# Side-chain swaps in a nanobody against a CBS domain-containing protein

Target, a CBS domain-containing protein (possibly one domain of it): MDIRDIMTKKIEYIDAEASVYDAIEKMVDKRIRSLLVRSKEEAGGMGVITVRDIAFRVIGTGGDPQKITVAEITSKPLICVQPDATLDLVLGLMQQSNVSRVFVCNEQKPCGVISIMDVVGGALIERARQGHGS

Starting nanobody (VHH), numbered sequentially along the chain: DVQLVESGGGLVQPGGSLRLSCAASESKVSEYHMAWYRQGPGEQRELVAVILTSGKIVYADSVKGRFTISRDNAKNMVYLLMSNLRPEDTAVYYCNRLSFYPWGQGTQVTVSS

Co-folded model of the target and the binder:
């Protein structure tokens, strides 16, 4: 199973100084559950903000999304693999780093994100295909 | 800019060993997930070993049991000990972060009789 076939190819960005409210609006508008967080520094400064982090760290605590910055709830460092990384390597990284998603980067540019649910969904689709071919 | 410099490559016979070194000049290797990659002739760069900020390690199946990644925080170095080398391990080896970061020049490893 090729991670390029199961990854989500939509990647959107947000500046670290933006509000959590802006992050929510972009996630809803683009129908995505995570954003890459850019800082003013290009090298090594990226993190990730997720719907889950917003729900638990801002909404669930009664915080005001307009007054909390993306930087305050960003996860770092970012985990990124090449598009031809094996599924076993990706799952090993998820397990060992205790994350449910990693980013896929081609020549230092993000081109996708792969979640544990993408892996499970891809496995179910492949099983259904093999059920017809026997 | 943070620069990563790979060294320690060379020509080795099948079954031999090499230790690669990665020196970081501007950032602490303990603060990032660090990795070794390799690129064989006409191939894409592939990830072979990762050492996480926690110290946990992940290997590609093709190198498990033969390669060992390690980190020396005091010297600000990352290492790749390669043993039982095979001709298919011939590649340019790069260290990098497991994230966006510029590539170094790499170090050539050639395994041939």
């Amino acid at each position: 199973m090729d991670i390029r076939d199961i990854m989500t190819k939509k990647i959107e960005y947000i500046d670290a100084e933006a509000s959590v409210y802006d992050a929510i609006e972009k996630m809803v508008d683009k129908r995505i559950r995570s954003l890459l967080v850019r800082s003013k520094e290009e090298a090594g400064g990226m993190g990730v903000i997720t719907v889950r982090d917003i729900a638990f760290r801002v909404i669930g605590t009664g915080g005001d999304p307009q007054k909390i910055t993306v930087a305050e709830i960003t996860s770092k460092p970012l985990i990124c693999v090449q598009p031809d990384a094996t599924l076993d390597l990706v799952l090993g990284l998820m397990q060992q780093s205790n994350v449910s998603r990693v980013f896929v980067c081609n020549e230092q540019k993000p081109c996708g994100v792969i979640s544990i649910m993408d892996v499970v969904g891809g496995a179910l689709i492949e099983r259904a295909r093999q059920g017809h071919g026997s | 800019d943070v620069q990563l410099v790979e060294s320690g490559g060379g020509l080795v016979q099948p079954g031999g060993s090499l230790r690669l070194s990665c020196a970081a000049s501007e950032s602490k290797v303990s603060e990032y997930h660090m990795a070794w990659y390799r690129q064989g002739p006409g191939e894409q760069r592939e990830l072979v070993a990762v050492i996480l900020t926690s110290g946990k390690i992940v290997y590609a199946d093709s190198v498990k049991g033969r390669f060992t990644i390690s980190r020396d925080n005091a010297k600000n170095m990352v290492y790749l000990l390669m043993s039982n080398l095979r001709p298919e391990d011939t590649a340019v080896y790069y260290c990098n972060r497991l994230s966006f970061y510029p590539w170094g020049q790499g170090t050539q490893v050639t395994v041939s009789s």

Nothing here is measured in a laboratory: every structure and every effect on binding is a computational prediction.

## Round 1: L52N

Introduced into the starting binder, L52N is a predicted setback for binding. The swap replaces a hydrophobic CDR2 side chain with a polar amide of similar size. Neither version settles into a reliable pose on the target, so contacts cannot explain the difference. The starting design remains the baseline, the best design so far.

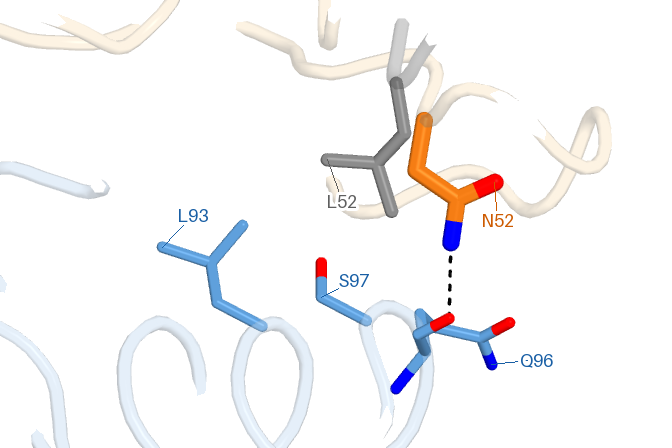
L52N near target L93, Q96 and S97, with the old side chain in gray, the new one in orange and target residues in blue. Throughout, dashed lines are the polar contacts of just the one model drawn; only those that persist from model to model count as bonds in the text.

## Round 2: L98F and Y101E

The L98F/Y101E variant is predicted to show weaker binding than the baseline. Both swaps lie in CDR3, where one adds an aromatic ring and the other trades a ring for a negative charge. The binder's placement is still uncertain, and neither swap can be blamed individually. Both are dropped.

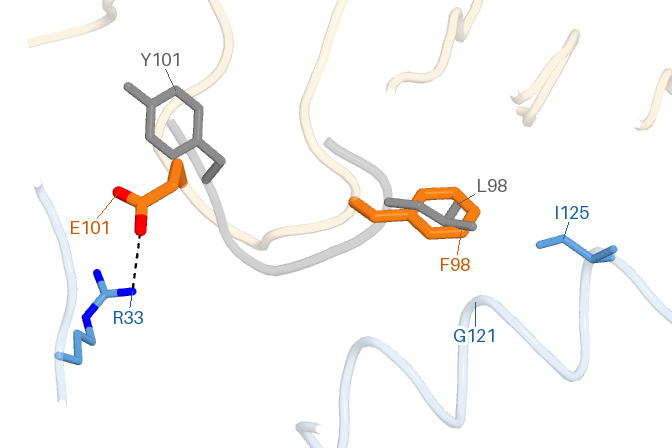
L98F and Y101E with target R33, G121 and I125, the old binder laid onto the new pose.

## Round 3: Y101S

The predicted effect of Y101S on binding, judged against the baseline, is a large improvement. With serine at this CDR3 position, the binder takes up a credible pose for the first time. S101 itself only grazes target Q108, so the benefit probably comes from removing the tyrosine, whose bulk may hinder the loop's approach. Y101S enters the baseline.

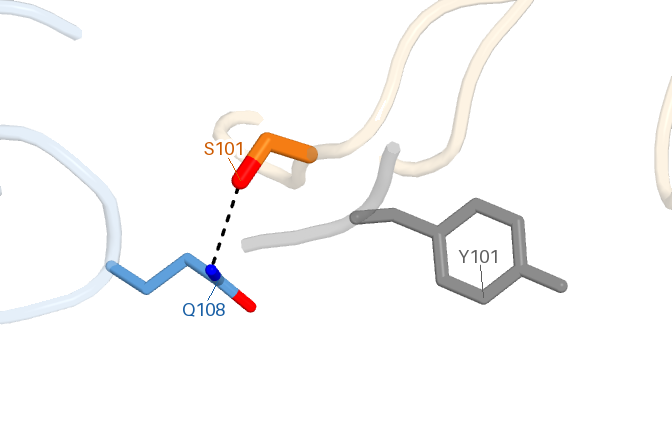
Y101S beside target Q108, the old binder laid onto the new pose.

## Round 4: Y32W and I57T

For the Y32W/I57T variant, predicted affinity improves. In CDR1, Y32 only brushes target P77, whereas W32 rests against both P77 and G44 of the target's loops. A broad indole suits such a surface, since proline offers a nonpolar ring and glycine leaves its backbone accessible.

In CDR2, position 57 stays at the margin of target Q96 as either isoleucine or threonine, while binder L52 gains packing against target S97. The tryptophan is the more obvious explanation, but the swaps are not tested separately. Both are carried forward.

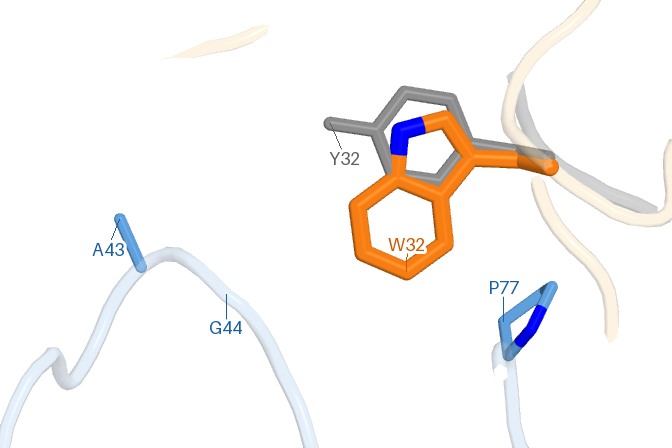
Y32W with target A43, G44 and P77.

## Round 5: W32V, K56V and V58I

With W32V, K56V and V58I together, the computed verdict is a large loss. The variant no longer has a dependable pose. In the baseline, W32 covers target G44 and P77, K56 lies along target Q96, and V58 nestles among L89, G92, L93 and Q96 on a target helix.

Valine shortens the reach of positions 32 and 56, and isoleucine adds bulk to what may already be a snug fit at 58. Any of these could contribute, and none is kept.

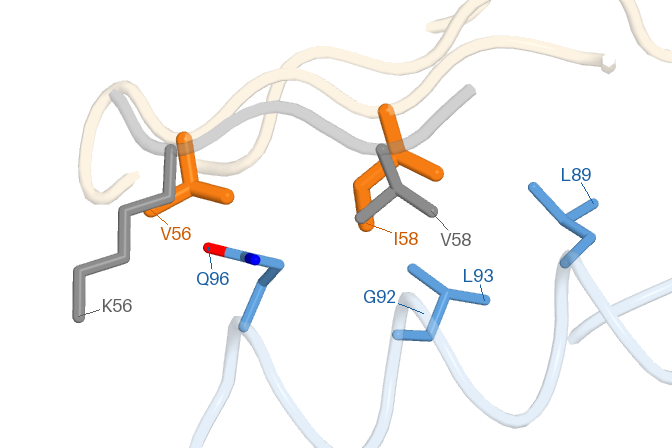
V58I and K56V with target L89, G92, L93 and Q96.

## Round 6: K56L

On its own, K56L is a setback for predicted binding. Leucine still packs against target Q96, as lysine does, and the contact changes appear instead in CDR3. Binder S99 loses its packing on target C80 and its hydrogen bonds to the backbone of target C80 and V81. Meanwhile, binder L98 gains contact with target I79, and binder F100 with target C80.

The added packing apparently does not make up for what S99 gives up, though why a CDR2 swap disturbs CDR3 is unclear. K56 stays.

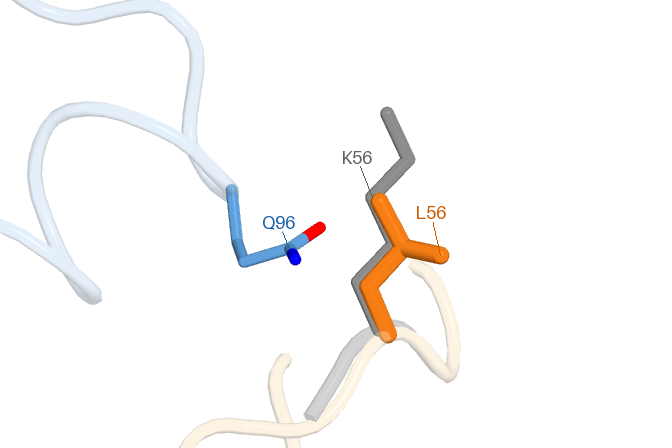
K56L beside target Q96.

## Round 7: W32E and T53I

Weaker binding than the baseline is expected of the W32E/T53I variant. E32 retains only a glancing contact with target P77 and none with G44, which fits a flexible, charged side chain being a poor substitute for a flat ring. Position 53 in CDR2 packs against target P77 as either threonine or isoleucine.

Binder H33 also loses its hydrogen bond to the target P77 backbone, and binder V58 and A60 come away from target L89. New packing of binder Y37 on target Q82, and of binder F100 on target C80 and C105, does not compensate. Losing the indole is a plausible cause, although T53I may contribute. Neither swap is retained.

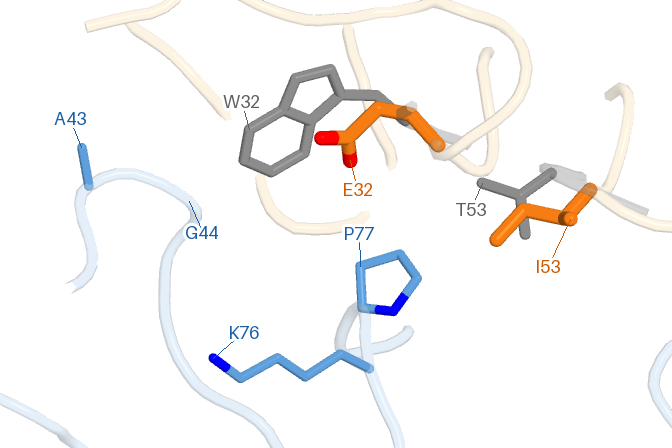
W32E and T53I with target A43, G44, K76 and P77.

## Round 8: H33W

The modelled effect of H33W is a large reduction in binding relative to the baseline. H33 in CDR1 does two jobs, hydrogen bonding to the backbone of target P77 and packing against target P77 and I79. With tryptophan, the binder cannot be placed with confidence. The indole also has an NH donor, but its larger frame probably cannot present it in the same spot without crowding. H33 is kept.

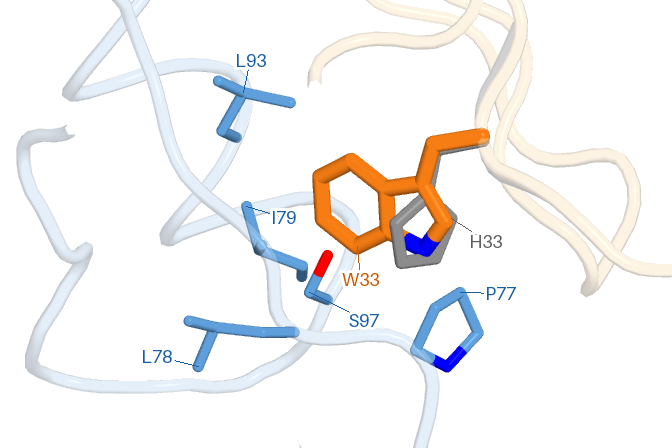
H33W with target P77, L78, I79, L93 and S97, the variant laid onto the earlier design's pose.

## Round 9: Y59D

For the Y59D variant, computed affinity holds steady. Tyrosine and aspartate at this CDR2 position both make only marginal contact with target D88 and L89. Losing the ring and adding a negative charge has no clear cost despite the nearby target aspartate, which suggests that this side chain contributes little to the interface. The baseline is unchanged.

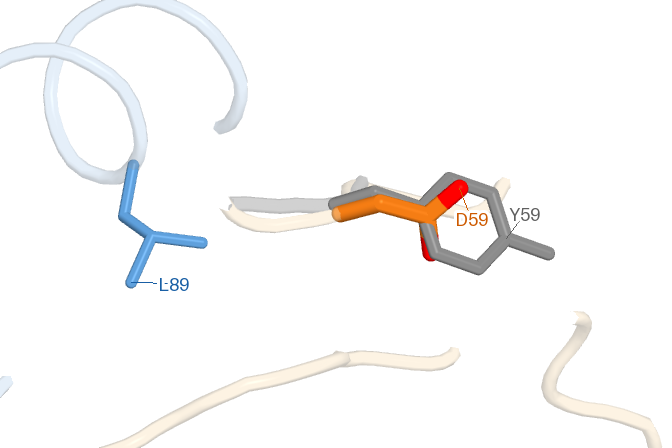
Y59D near target L89.

## Round 10: L52I, Y59T and S101G

For L52I, Y59T and S101G combined, the predicted verdict is a gain. I52 keeps the leucine's packing against target Q96 and S97, and T59 remains at the fringe of target D88 and L89. G101 gives up the backbone hydrogen bond that S101 makes to target Q108 in the baseline, and now only skims that residue.

Binder F100 gains packing against target L78, C80 and C105, while binder S99 loses its hydrogen bond to the target V81 backbone. Glycine's flexibility may let the adjacent phenylalanine settle onto this nonpolar patch, but no single swap can be credited. All three join the baseline.

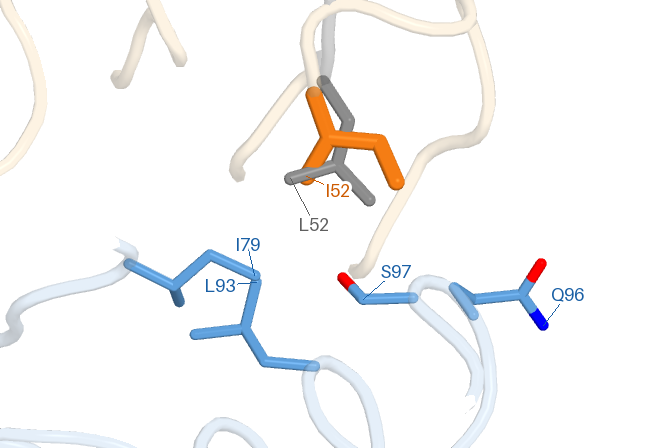
L52I with target I79, L93, Q96 and S97.

## Round 11: V58H and L98W

Introduced together, V58H and L98W are a major setback for predicted binding, and leave no trustworthy pose. In the baseline, V58 fits against the target helix at L89, G92, L93 and Q96, and L98 lies on target I79 and C80.

Both swaps put a larger ring in place of an aliphatic side chain, and histidine also brings polarity to a site lined with leucines. Crowding at either position could explain the result. The baseline keeps V58 and L98.

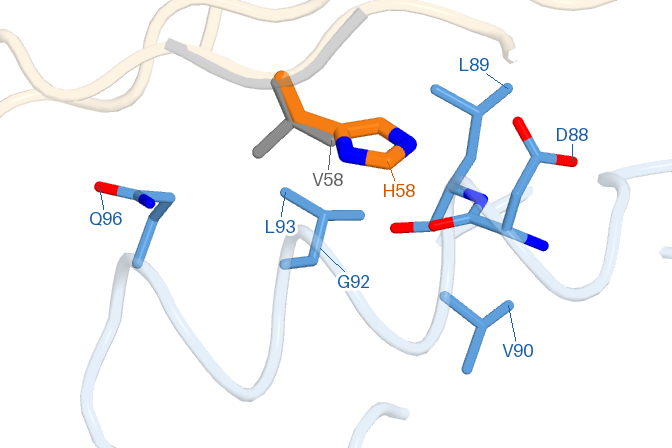
V58H with target D88, L89, V90, G92, L93 and Q96, the variant laid onto the earlier design's pose.

## Round 12: I52T and F100T

The I52T/F100T variant is expected to bind far more weakly than the baseline. F100 spans target G44, L78, C80, C105 and Q108, whereas T100 just reaches Q108. Likewise, I52 packs against target Q96 and S97, whereas T52 only brushes target L93 and S97.

Binder S99 also loses its hydrogen bonds to the backbone of target C80 and Q82, and a new contact between binder L98 and target V81 does not offset this. Threonine seems too small and polar for one or both sites. Neither swap is carried forward.

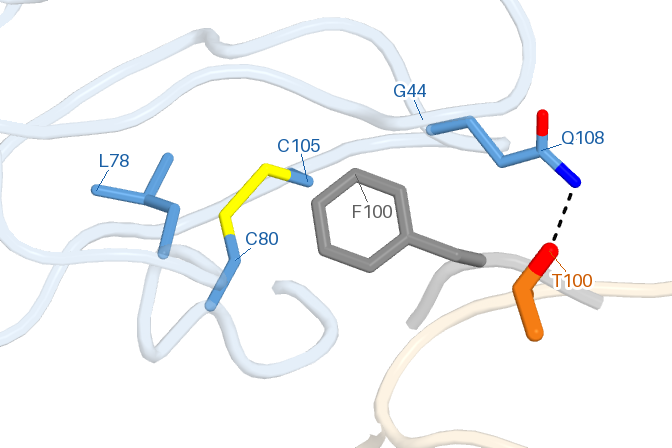
F100T with target G44, L78, C80, C105 and Q108.

## Round 13: H33F

Judged against the baseline, H33F sharply reduces predicted binding, and the pose becomes unreliable. Phenylalanine is closer to histidine in size than tryptophan is, but it cannot hydrogen bond to the target P77 backbone. Taken with H33W, this suggests that packing on target P77 and I79 calls for a compact ring with a well-placed polar group. H33 stays.

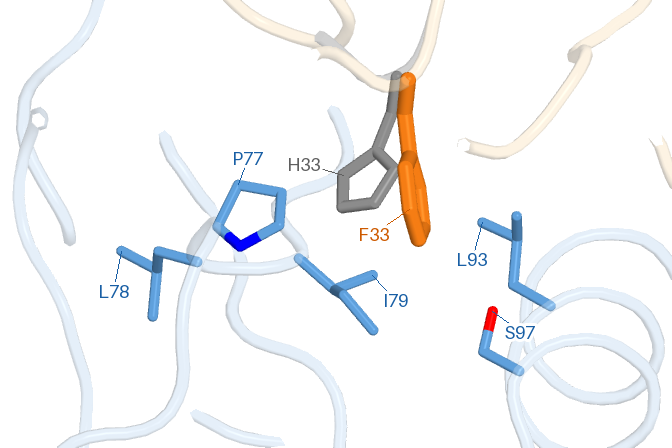
H33F with target P77, L78, I79, L93 and S97.

## Round 14: V58A and S99Y

For the V58A/S99Y variant, modelled affinity declines steeply. A58 still touches target G92 and L93 but no longer reaches L89 or Q96, and binder A60 loses target L89 as well.

In CDR3, S99 packs on target C80 and hydrogen bonds to the backbone of target C80 and Q82. Y99 does neither and lies against target G44 instead, while binder F100 loses target L78 and C80. Two parts of the interface erode at once, so this round cannot apportion the cost. Both swaps are dropped.

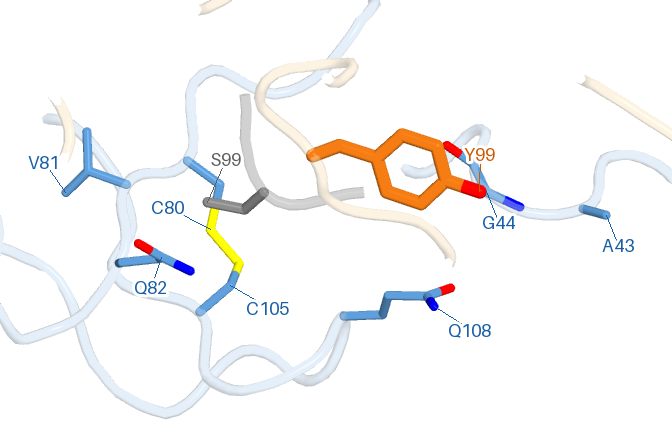
S99Y with target A43, G44, C80, V81, Q82, C105 and Q108.

## Round 15: S99Y

For S99Y alone, the computed verdict is a large loss. Y99 now packs against target Q82, C105 and N106, and binder R45 gains a backbone hydrogen bond to target Q82. However, the serine's hydrogen bonds to the target C80 and Q82 backbone are again missing.

A short hydroxyl side chain can approach the target's main chain closely, whereas tyrosine probably holds its hydroxyl too far out. This swap is enough to cause a large predicted drop, which leaves the effect of V58A unresolved. S99 is retained.

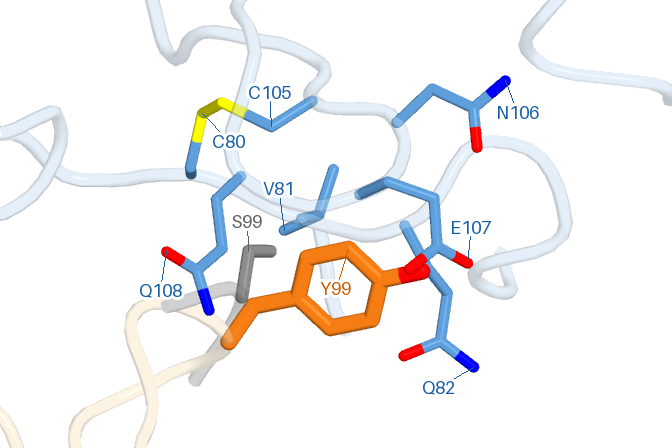
S99Y with target C80, V81, Q82, C105, N106, E107 and Q108.

## The best design

The best design is the baseline from round 10, which differs from the start by Y32W, L52I, I57T, Y59T and Y101G. It has a confidently modelled interface and is predicted to bind far better than the starting nanobody.

Final sequence: DVQLVESGGGLVQPGGSLRLSCAASESKVSEWHMAWYRQGPGEQRELVAVIITSGKTVTADSVKGRFTISRDNAKNMVYLLMSNLRPEDTAVYYCNRLSFGPWGQGTQVTVSS

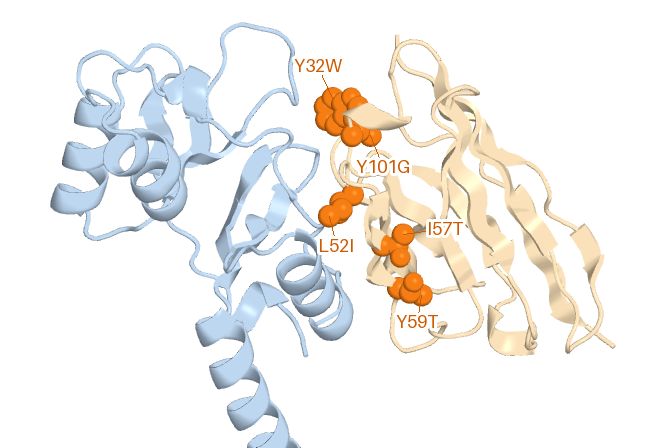
The whole final complex, with the target in pale blue, the binder in pale orange and side chains that differ from the start as orange spheres.

## What this target wants from a binder

Along the target loop from P77 to Q82, the predictions favor compact side chains that hydrogen bond to backbone. Binder H33 and S99 have the clearest support, since every single swap tried at either position causes a large predicted loss. Nonpolar packing surrounds them, with W32 on target G44 and P77, L98 on target I79 and C80, and F100 on the patch around target L78, C80 and C105. The evidence for these three comes from combined swaps.

On the target's helical surface from D88 to S97, the favored designs have valine at binder position 58 and leucine or isoleucine at 52, while lysine is predicted to outperform leucine at 56. Binder L47, V50 and A60 add packing against target L89 and L93, though they are never varied.

The predictions also favor a small residue, serine or glycine, at binder position 101, while 57 and 59 appear peripheral. They argue against bulkier rings at 33 and 99 and, less directly, against enlarging 58 or 98 or removing the aromatics at 32 and 100. In these models, extra packing seldom makes up for losing the backbone hydrogen bonds that H33 makes to target P77 and S99 to target C80.